# An antibody Fv against ribosomal protein bS20

The target, small ribosomal subunit protein bS20 from Chlamydiia: MATKKDGKKAKRPTADKRMIQNEKRRVQNKNFRSKVKTAIKAFDKAAKETNTESVQSTLSAAHALLDKAAKRGIFKLNKTRRTKSRLALRAAAIKA

The starting antibody Fv: VH: DVQLQESGPGLVKPSQSLSLTCTVTGYSITSGYDWNWIRQFPGNELEWMGYISSSGSTSYNPSLKSRISITRDTSKNQFFLQLNPVTTEDTATYYCARLQDPTSEDAYWGQGTLVTVSA VL: DIKMTQSPSLMSASPGEKVTMTCSASSSDGFIYWYQQKPRSSPKPWIYLADSLASGVPARFSGSGSGTSYSLTISSMEAEDAATYYCQQDDDEPVTFGAGTKLEIK

Here is the predicted structure of the unmutated complex.
């Protein structure tokens, strides 16, 4: 019986491909953390200006990014919940 | 401008209670943030003691166990630290602070008050 | 508890030198802050969320890091930068600080 070999499979080192994917993930996570920081800074600015429309919109944007960060494993779930709660409490104080 | 200022006795005997007041101006302690007590030991080590939140919830460092209590008087915009009982190891400069956290780039610390625990 | 380890505990730099100090966390989600403290003064906010300068901080300062390793860099040391620098985490309670890096001018 002839031994069948999938001879078109490249001998390309798996380590090189893994290194490229790891760098892509690192950059994507860094960019996402920057998006989270930008959203939180936008909320802080809106809250300082007591601009209630902007507070609601920036709160919603920050909450969405924090949830995505937790889903992607960038932030732990408990940290995300605490940060969202702090933002919501600050926003509620402005509406009153 | 937000300002915090500590006040209270600078000398306390061992086994007694340490009580400090933080007076906040320029922001209502019910409007947001956590309102913290931090101490700095003579060797410059910083220790977070706990906070009272804008909603009145408290959180304490487990290292202080049941010795710590943080309370507030919202009508005076003040919050308080009680540490009981104290030992000479509690000698430190005590700060009240609104720390940096993910919700704000700003932080405000009081000037600090030295508390010496000595017989 | 998240342990914050700062290195070195003491360092010196001449005017114009590049300065780098590090902060290692036993666990971190990136909620890392830096404070500057001078003698007989309270700590001042310096770097926010690992890499954003607090208001009024000179542009020669920068923060960087990811995972559990973070650093504060001064591109060109000035005499006024002599101080003790503390890192702080707010990833989990209790809030914890590093032991500090004391930076002296030569």
């Amino acid at each position: 019986m002839a031994t069948k070999k999938d001879g078109k499979k490249a001998k390309r080192p798996t380590a090189d491909k893994r290194m490229i994917q790891n760098e892509k993930r690192r950059v994507q996570n860094k960019n996402f953390r920057s998006k989270v920081k930008t959203a939180i800074k936008a909320f802080d600015k809106a809250a300082k200006e007591t601009n209630t429309e902007s507070v609601q919109s920036t709160l919603s944007a920050a909450h969405a990014l924090l949830d995505k960060a937790a889903k992607r494993g960038i932030f732990k779930l408990n940290k995300t919940r605490r940060t969202k709660s702090r933002l919501a409490l600050r926003a509620a104080a402005i509406k009153a | 401008d937000v300002q915090l200022q500590e006040s209270g006795p600078g000398l306390v005997k061992p086994s007694q209670s340490l009580s400090l007041t933080c007076t906040v101006t320029g922001y209502s302690i019910t409007s947001g943030y956590d309102w913290n007590w931090i101490r700095q030991f003579p060797g410059n080590e910083l220790e977070w003691m706990g906070y009272i939140s804008s909603s009145g919830s408290t959180s304490y460092n487990p290292s202080l166990k049941s010795r710590i209590s943080i309370t507030r008087d919202t009508s005076k915009n003040q919050f308080f630290l009680q540490l009981n009982p104290v030992t000479t190891e509690d000698t430190a400069t005590y700060y009240c602070a609104r720390l940096q956290d993910p919700t704000s780039e700003d932080a405000y610390w009081g000037q600090g008050t030295l508390v010496t625990v000595s017989a | 508890d998240i342990k914050m380890t700062q290195s070195p505990s003491l360092m010196s730099a001449s005017p114009g030198e590049k300065v780098t100090m590090t902060c290692s966390a036993s666990s971190s989600d990136g909620f890392i802050y830096w404070y500057q403290q001078k003698p007989r003064s309270s700590p001042k906010p310096w770097i926010y969320l690992a890499d954003s300068l607090a208001s009024g901080v000179p542009a020669r300062f920068s923060g960087s890091g990811s995972g559990t390793s973070y650093s504060l860099t001064i591109s060109s040391m000035e005499a006024e930068d002599a101080a003790t620098y503390y890192c702080q985490q707010d990833d989990d309670e209790p809030v914890t600080f590093g032991a500090g890096t004391k930076l002296e001018i030569k």

The site is largely helical and rich in positive charge. One helical stretch presents K37, K41 and K48, another presents K79, R82, R86 and R90, and a loop between them carries F75 and K76. Binder residues are marked HC (heavy chain) or LC (light chain), and unmarked residues belong to the target. Numbering runs sequentially along each chain rather than following an antibody scheme.

In the starting design, the light chain meets the loop and the basic residues on either side of it, while the heavy chain reaches R86, R90 and K48. Each candidate makes one replacement in the best design so far and is compared with it. All structures and binding effects are computed rather than measured, so they may be mistaken.

## The K76 loop and the R90 end of the site

LC D92E, in CDR-L3, scores above the starting design. The aspartate only grazes R82, whereas the glutamate forms a salt bridge with K76, and HC P102 comes to rest against K79. The extra methylene probably gives the carboxylate the reach it needs. This becomes the best design so far.

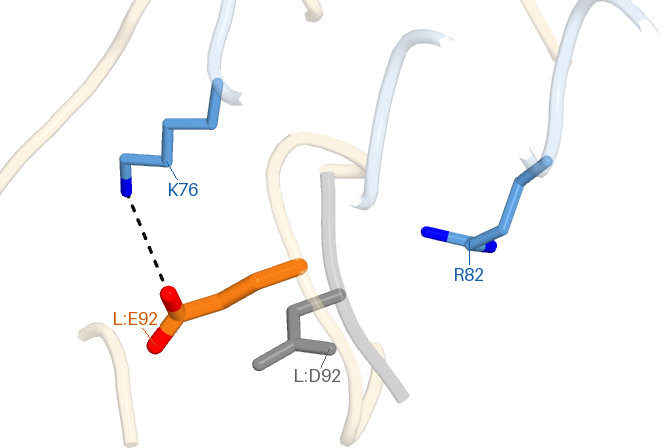
LC D92E near K76 and R82, with the old side chain in gray, the new one in orange and target residues in blue. The close-ups each come from a single predicted structure, whose polar contacts are dashed; a bond that most other predictions lack is treated as absent in the text.

With HC Y33S, in CDR-H1, predicted binding is much weaker. The tyrosine lies against R90 and hydrogen-bonds to it, but the serine has no lasting contact with the target. It keeps a hydroxyl, yet seems too short to deliver it and has no ring to support the arginine.

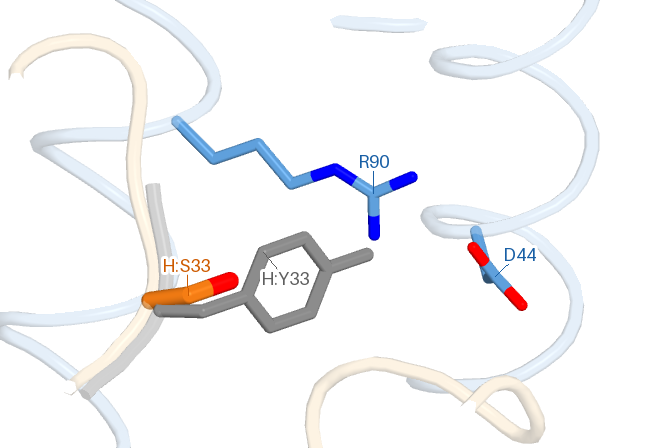
HC Y33S with the target's D44 and R90.

LC S27A, in CDR-L1, scores about level with the best design so far. Removing the hydroxyl costs a hydrogen bond to K76 and leaves only a glancing contact. That bond appears to be worth little, perhaps because water can satisfy the lysine equally well. The serine stays.

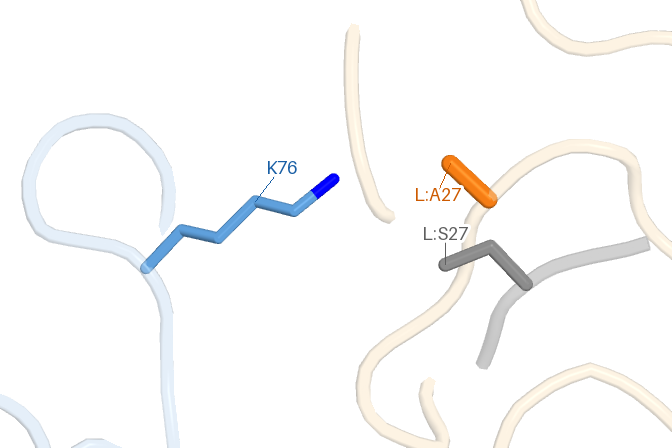
LC S27A beside K76.

The candidate with HC S31Y, in CDR-H1, is expected to be a weaker binder. Serine brushes L89, R90 and A93, while tyrosine packs against A93. The added packing brings no benefit, and the contacts do not reveal what offsets it.

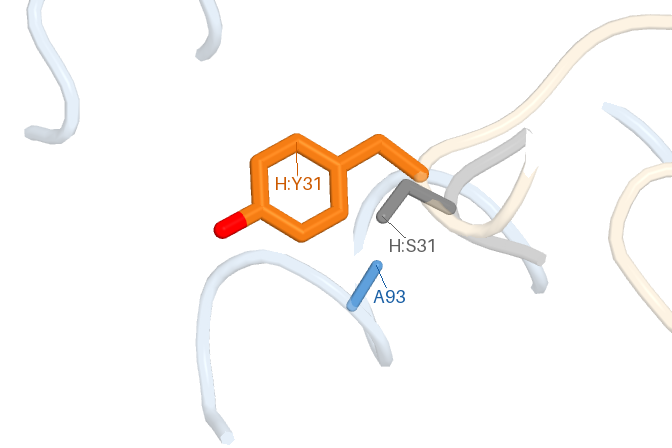
HC S31Y beside A93.

## Around K37 and the first and second CDRs

LC D51S, in CDR-L2, scores far below the best design so far. The aspartate's salt bridge with K37 gives way to a hydrogen bond from serine to K41. HC P102 gains packing on T83, but HC S55 leaves L89 and LC E93 stops packing on R82. A neutral hydrogen bond is apparently a poor substitute for a charge pair on this basic surface.

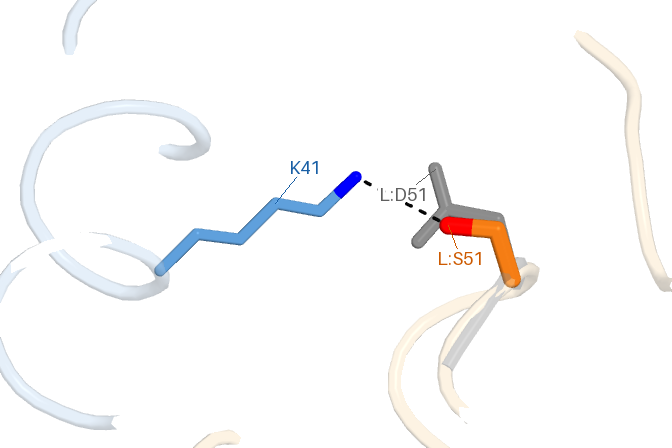
LC D51S near K41, with the old binder laid onto the new pose.

Predicted binding is far weaker with HC G32E, in CDR-H1. The glycine lightly touches R90, but the glutamate candidate yields no reliable pose, so its contacts cannot be read. Although an acid might seem suited to a nearby arginine, there may be no room for a side chain, or the loop may need glycine's backbone freedom.

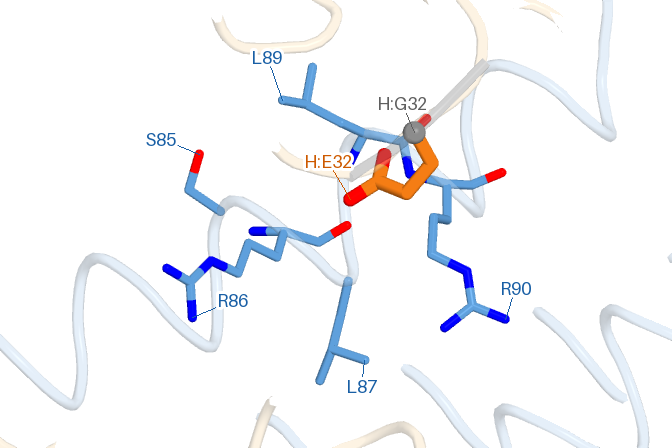
HC G32E laid onto the earlier design's pose, with S85, R86, L87, L89 and R90.

LC D29S, in CDR-L1, gives weaker predicted binding. The aspartate packs against F75 and hydrogen-bonds to the backbone of K76, while the serine merely skims R33. The contact between HC S55 and L89 also disappears. Losing hold of the loop may contribute, though these contacts alone do not establish the cause.

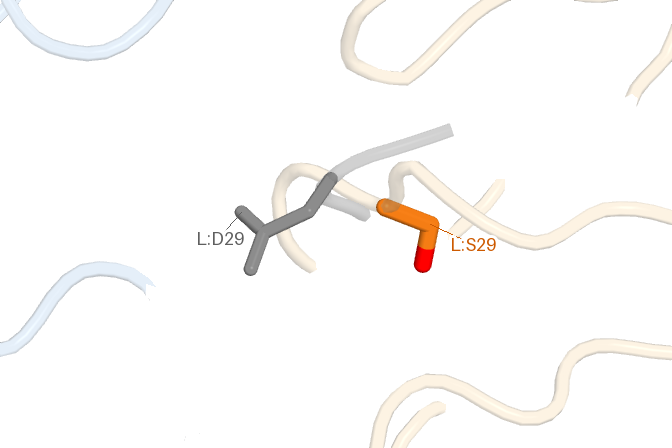
LC D29S with the old binder laid onto the new pose and no target residue near enough to draw.

HC S31F also scores below the best design so far. Like tyrosine, phenylalanine packs on A93 in place of the serine's light contacts, and here HC S55 loses L89. Since both rings fare poorly, bulk is a likelier problem than the tyrosine hydroxyl.

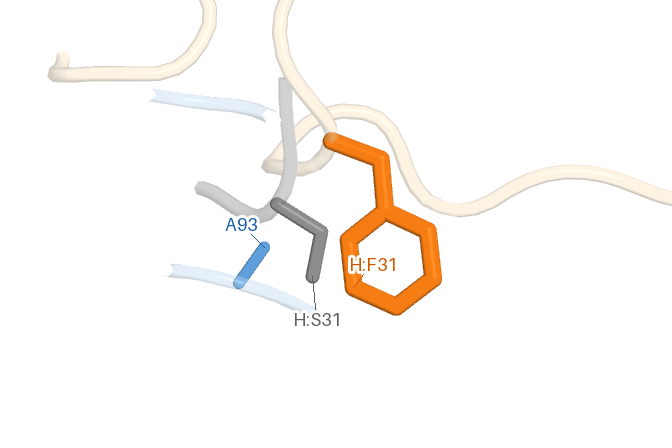
HC S31F next to A93.

HC Y51H, in CDR-H2, is expected to make a stronger binder. The tyrosine hardly touches R82 and the histidine makes no persistent target contact, so the benefit is probably indirect. Nearby, the contacts are redistributed: LC D29 gains packing and a salt bridge with K79, while HC P102 and LC D90 let go of that lysine, and the backbone of LC D90 hydrogen-bonds to R82. The smaller ring may let the loops settle differently. The best design so far now carries LC D92E and HC Y51H.

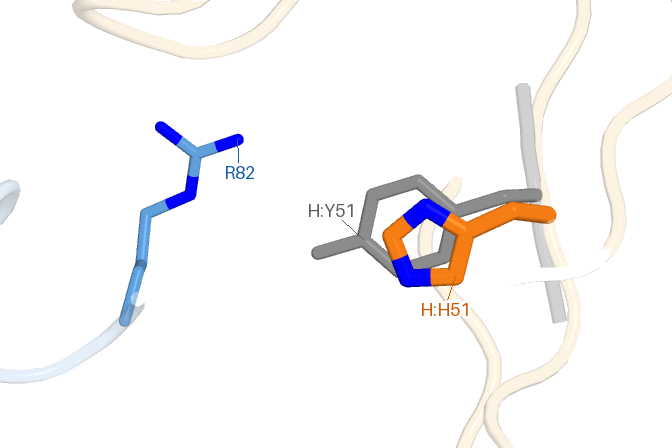
HC Y51H near R82.

## The basic helix and its neighboring loop

The candidate with LC D90S, in CDR-L3, scores below this new design. The aspartate forms salt bridges with R82 and R86, along with a backbone hydrogen bond to R82. Serine maintains none of these, which suggests that the carboxylate anchors this part of the loop to the arginines.

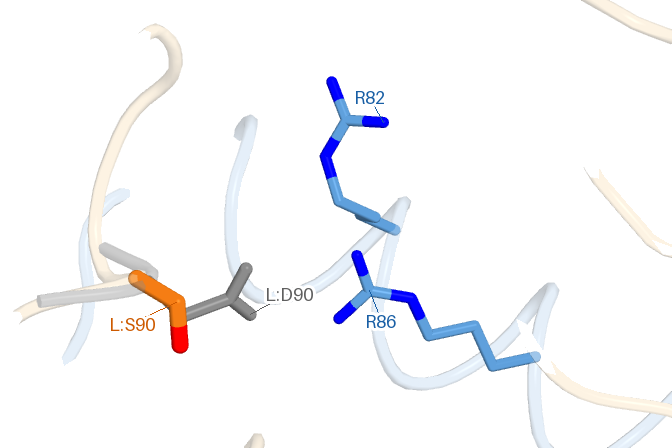
LC D90S facing R82 and R86.

Predicted binding is essentially unchanged by LC D29V. Valine gives up the packing on F75 and K79, the hydrogen bond to the K76 backbone and the salt bridge with K79. Elsewhere, HC P102 packs on F75 and K79 and LC D51 pairs with R33, while some contacts with K79, R82 and R86 fall away. The gains may balance the losses, so the aspartate is not indispensable, although the earlier serine was tested in a different background. The valine is not carried forward.

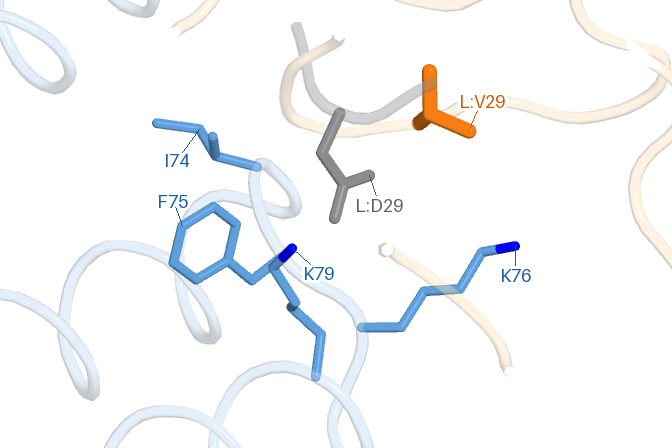
LC D29V with I74, F75, K76 and K79.

HC Y33W scores far below the best design so far. Tryptophan makes only slight contact with R90, losing the tyrosine's packing and hydrogen bond, and LC E93 no longer packs on R82. Taken with the serine result, this suggests that the position needs tyrosine's particular shape and hydroxyl placement, which a larger aromatic cannot reproduce.

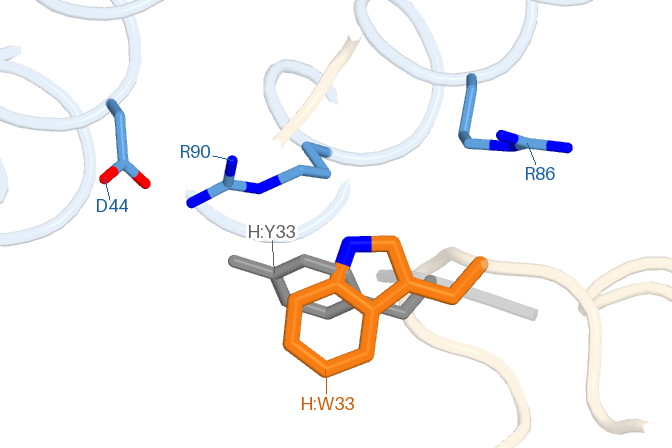
HC Y33W with D44, R86 and R90.

Restoring the original aspartate by LC E92D makes predicted binding much weaker. In this background the glutamate only brushes K76 and R82, and the aspartate brushes R82 alone. However, LC S27 loses its bond to K76 and LC D29 loses its packing on F75 and K79. Glutamate is thus preferred in both comparisons, even without a steady salt bridge, perhaps because it helps keep the light chain seated by the loop.

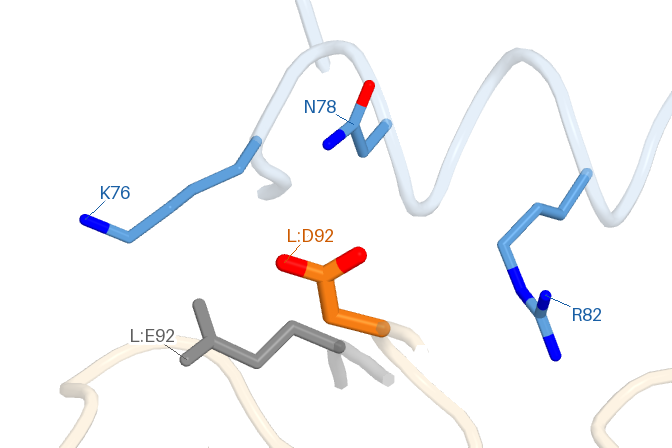
LC E92D with K76, N78 and R82.

## CDR-L3 opposite K79 and R82

LC D91W is expected to give a much weaker binder. The aspartate's salt bridge with K79 is exchanged for tryptophan packing on F75, and the whole pose shifts. HC D34 pairs with R82 and LC D29 with R33, but HC Y33 loses R90 and LC S27 loses its bond to K76. The large ring seems to gain its contact at the expense of the wider fit.

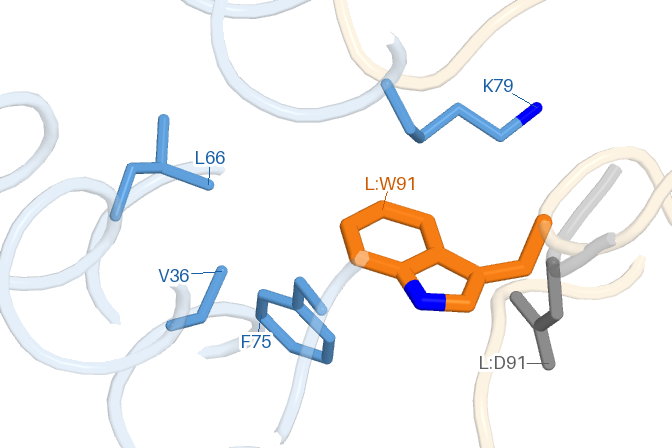
LC D91W with V36, L66, F75 and K79, the old binder laid onto the new pose.

LC R91, introduced by LC D91R, likewise scores far below the best design so far. Instead of pairing with K79, the arginine packs on I74 and hydrogen-bonds to the backbone of G73 and I74. LC D90 takes over the salt bridge to K79, but HC D101 loses packing on R86, LC S27 its bond to K76 and LC D29 its packing on F75. Both replacements at this position remove an acid and add bulk, and arginine probably suffers charge repulsion as well.

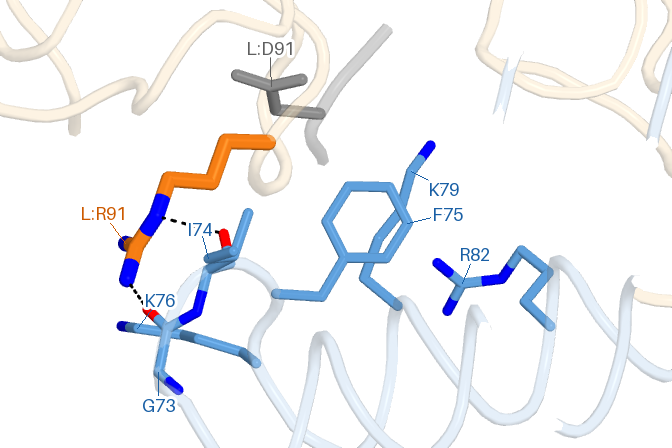
LC D91R with G73, I74, F75, K76, K79 and R82.

With LC D90Q, predicted binding is far weaker. Glutamine only grazes K79 and R86, and the aspartate's bonds to R82 and R86 are gone. LC Y48 gains a hydrogen bond to K41, but LC E93 loses packing on R82 and HC D106 approaches the like-charged D44. Neither a short nor a long neutral polar residue substitutes here, which points to the importance of the charge.

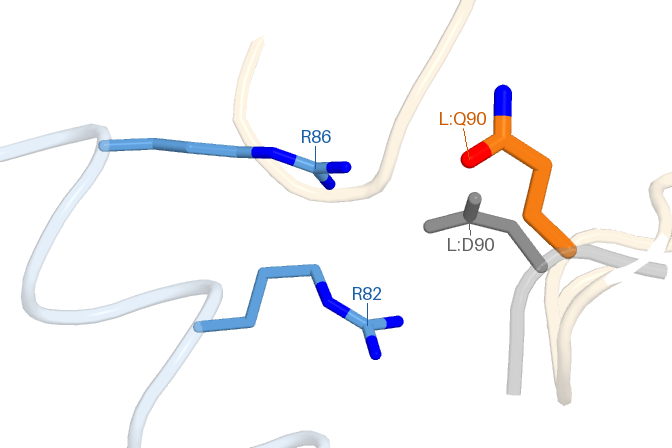
LC D90Q facing R82 and R86.

## CDR-H3 between the helices

HC E105Y scores far below the best design so far. The glutamate is just within reach of K41, and the tyrosine just within reach of R90. The clear losses lie elsewhere: the LC D90 salt bridge with R86, the LC S27 bond to K76 and LC E93 packing on R82. Local contacts explain little, though added bulk or lost negative charge may unsettle the interface.

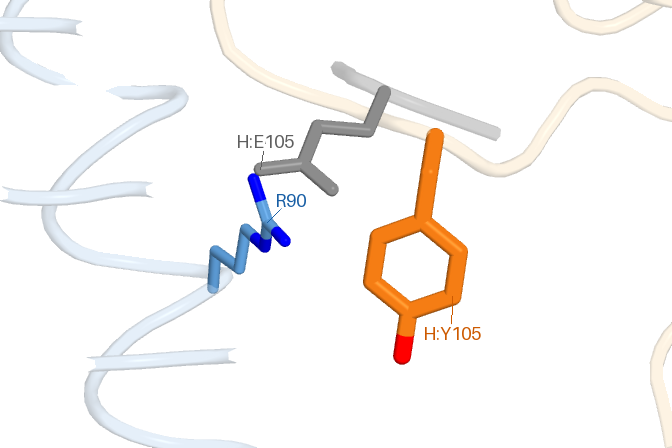
HC E105Y near R90, with the old binder laid onto the new pose.

Predicted binding is stronger with HC P102Q. Proline lies loosely near I40, K79, T83 and R86, whereas glutamine packs against I40, K79 and T83 and hydrogen-bonds to T83. Its longer side chain appears to fill the space between the helices while finding a partner for its amide. K79 also passes from LC D29 and LC D91 back to LC D90, and LC D29 packs on K76. The replacement is kept.

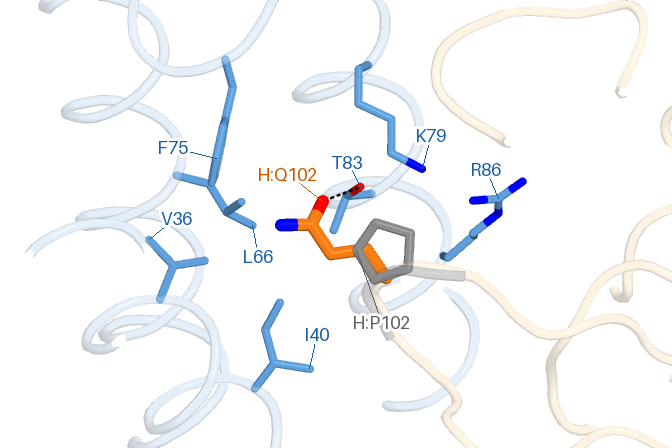
HC P102Q with V36, I40, L66, F75, K79, T83 and R86.

## What the bS20 surface favors

The best design overall combines LC D92E, HC Y51H and HC P102Q. It scores far above the starting design, and its interface is predicted with confidence.

Its sequence: VH: DVQLQESGPGLVKPSQSLSLTCTVTGYSITSGYDWNWIRQFPGNELEWMGHISSSGSTSYNPSLKSRISITRDTSKNQFFLQLNPVTTEDTATYYCARLQDQTSEDAYWGQGTLVTVSA VL: DIKMTQSPSLMSASPGEKVTMTCSASSSDGFIYWYQQKPRSSPKPWIYLADSLASGVPARFSGSGSGTSYSLTISSMEAEDAATYYCQQDDEEPVTFGAGTKLEIK

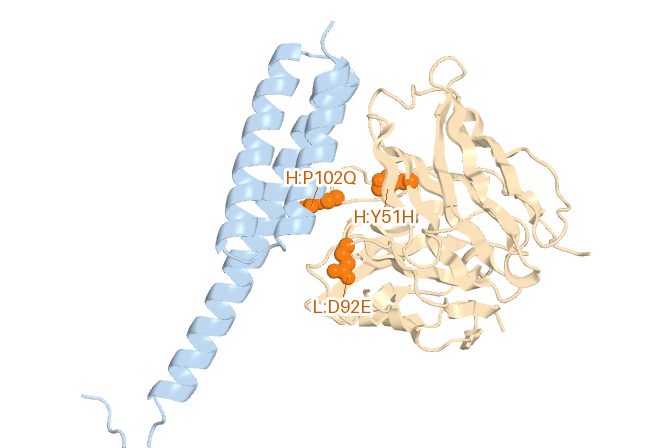
The final complex, with the target in pale blue, the binder in pale orange and side chains that differ from the start as orange spheres.

The predictions favor well-placed acids against this basic surface. LC D90 engages K79, R82 and R86, and LC D51 pairs with K37. The light chain also does best with aspartate at 91 and the longer glutamate at 92, even though neither keeps a salt bridge in the final model. HC D34, HC D101, HC D106 and LC E93 supply further charge pairs, but are not tested individually.

Shape matters alongside charge. The models prefer tyrosine at HC 33 against R90, glutamine at HC 102 between I40, K79 and T83, and histidine over tyrosine at HC 51. LC 27 tolerates alanine, and LC 29 tolerates valine but fares worse with serine.

The changes to avoid, on these predictions, are neutralizing LC D51 or LC D90, placing a bulky or positive residue at LC 91, adding aromatic rings at HC 31 or HC 105, and replacing HC G32 with glutamate. A new contact is favored only when the rest of the interface can accommodate it.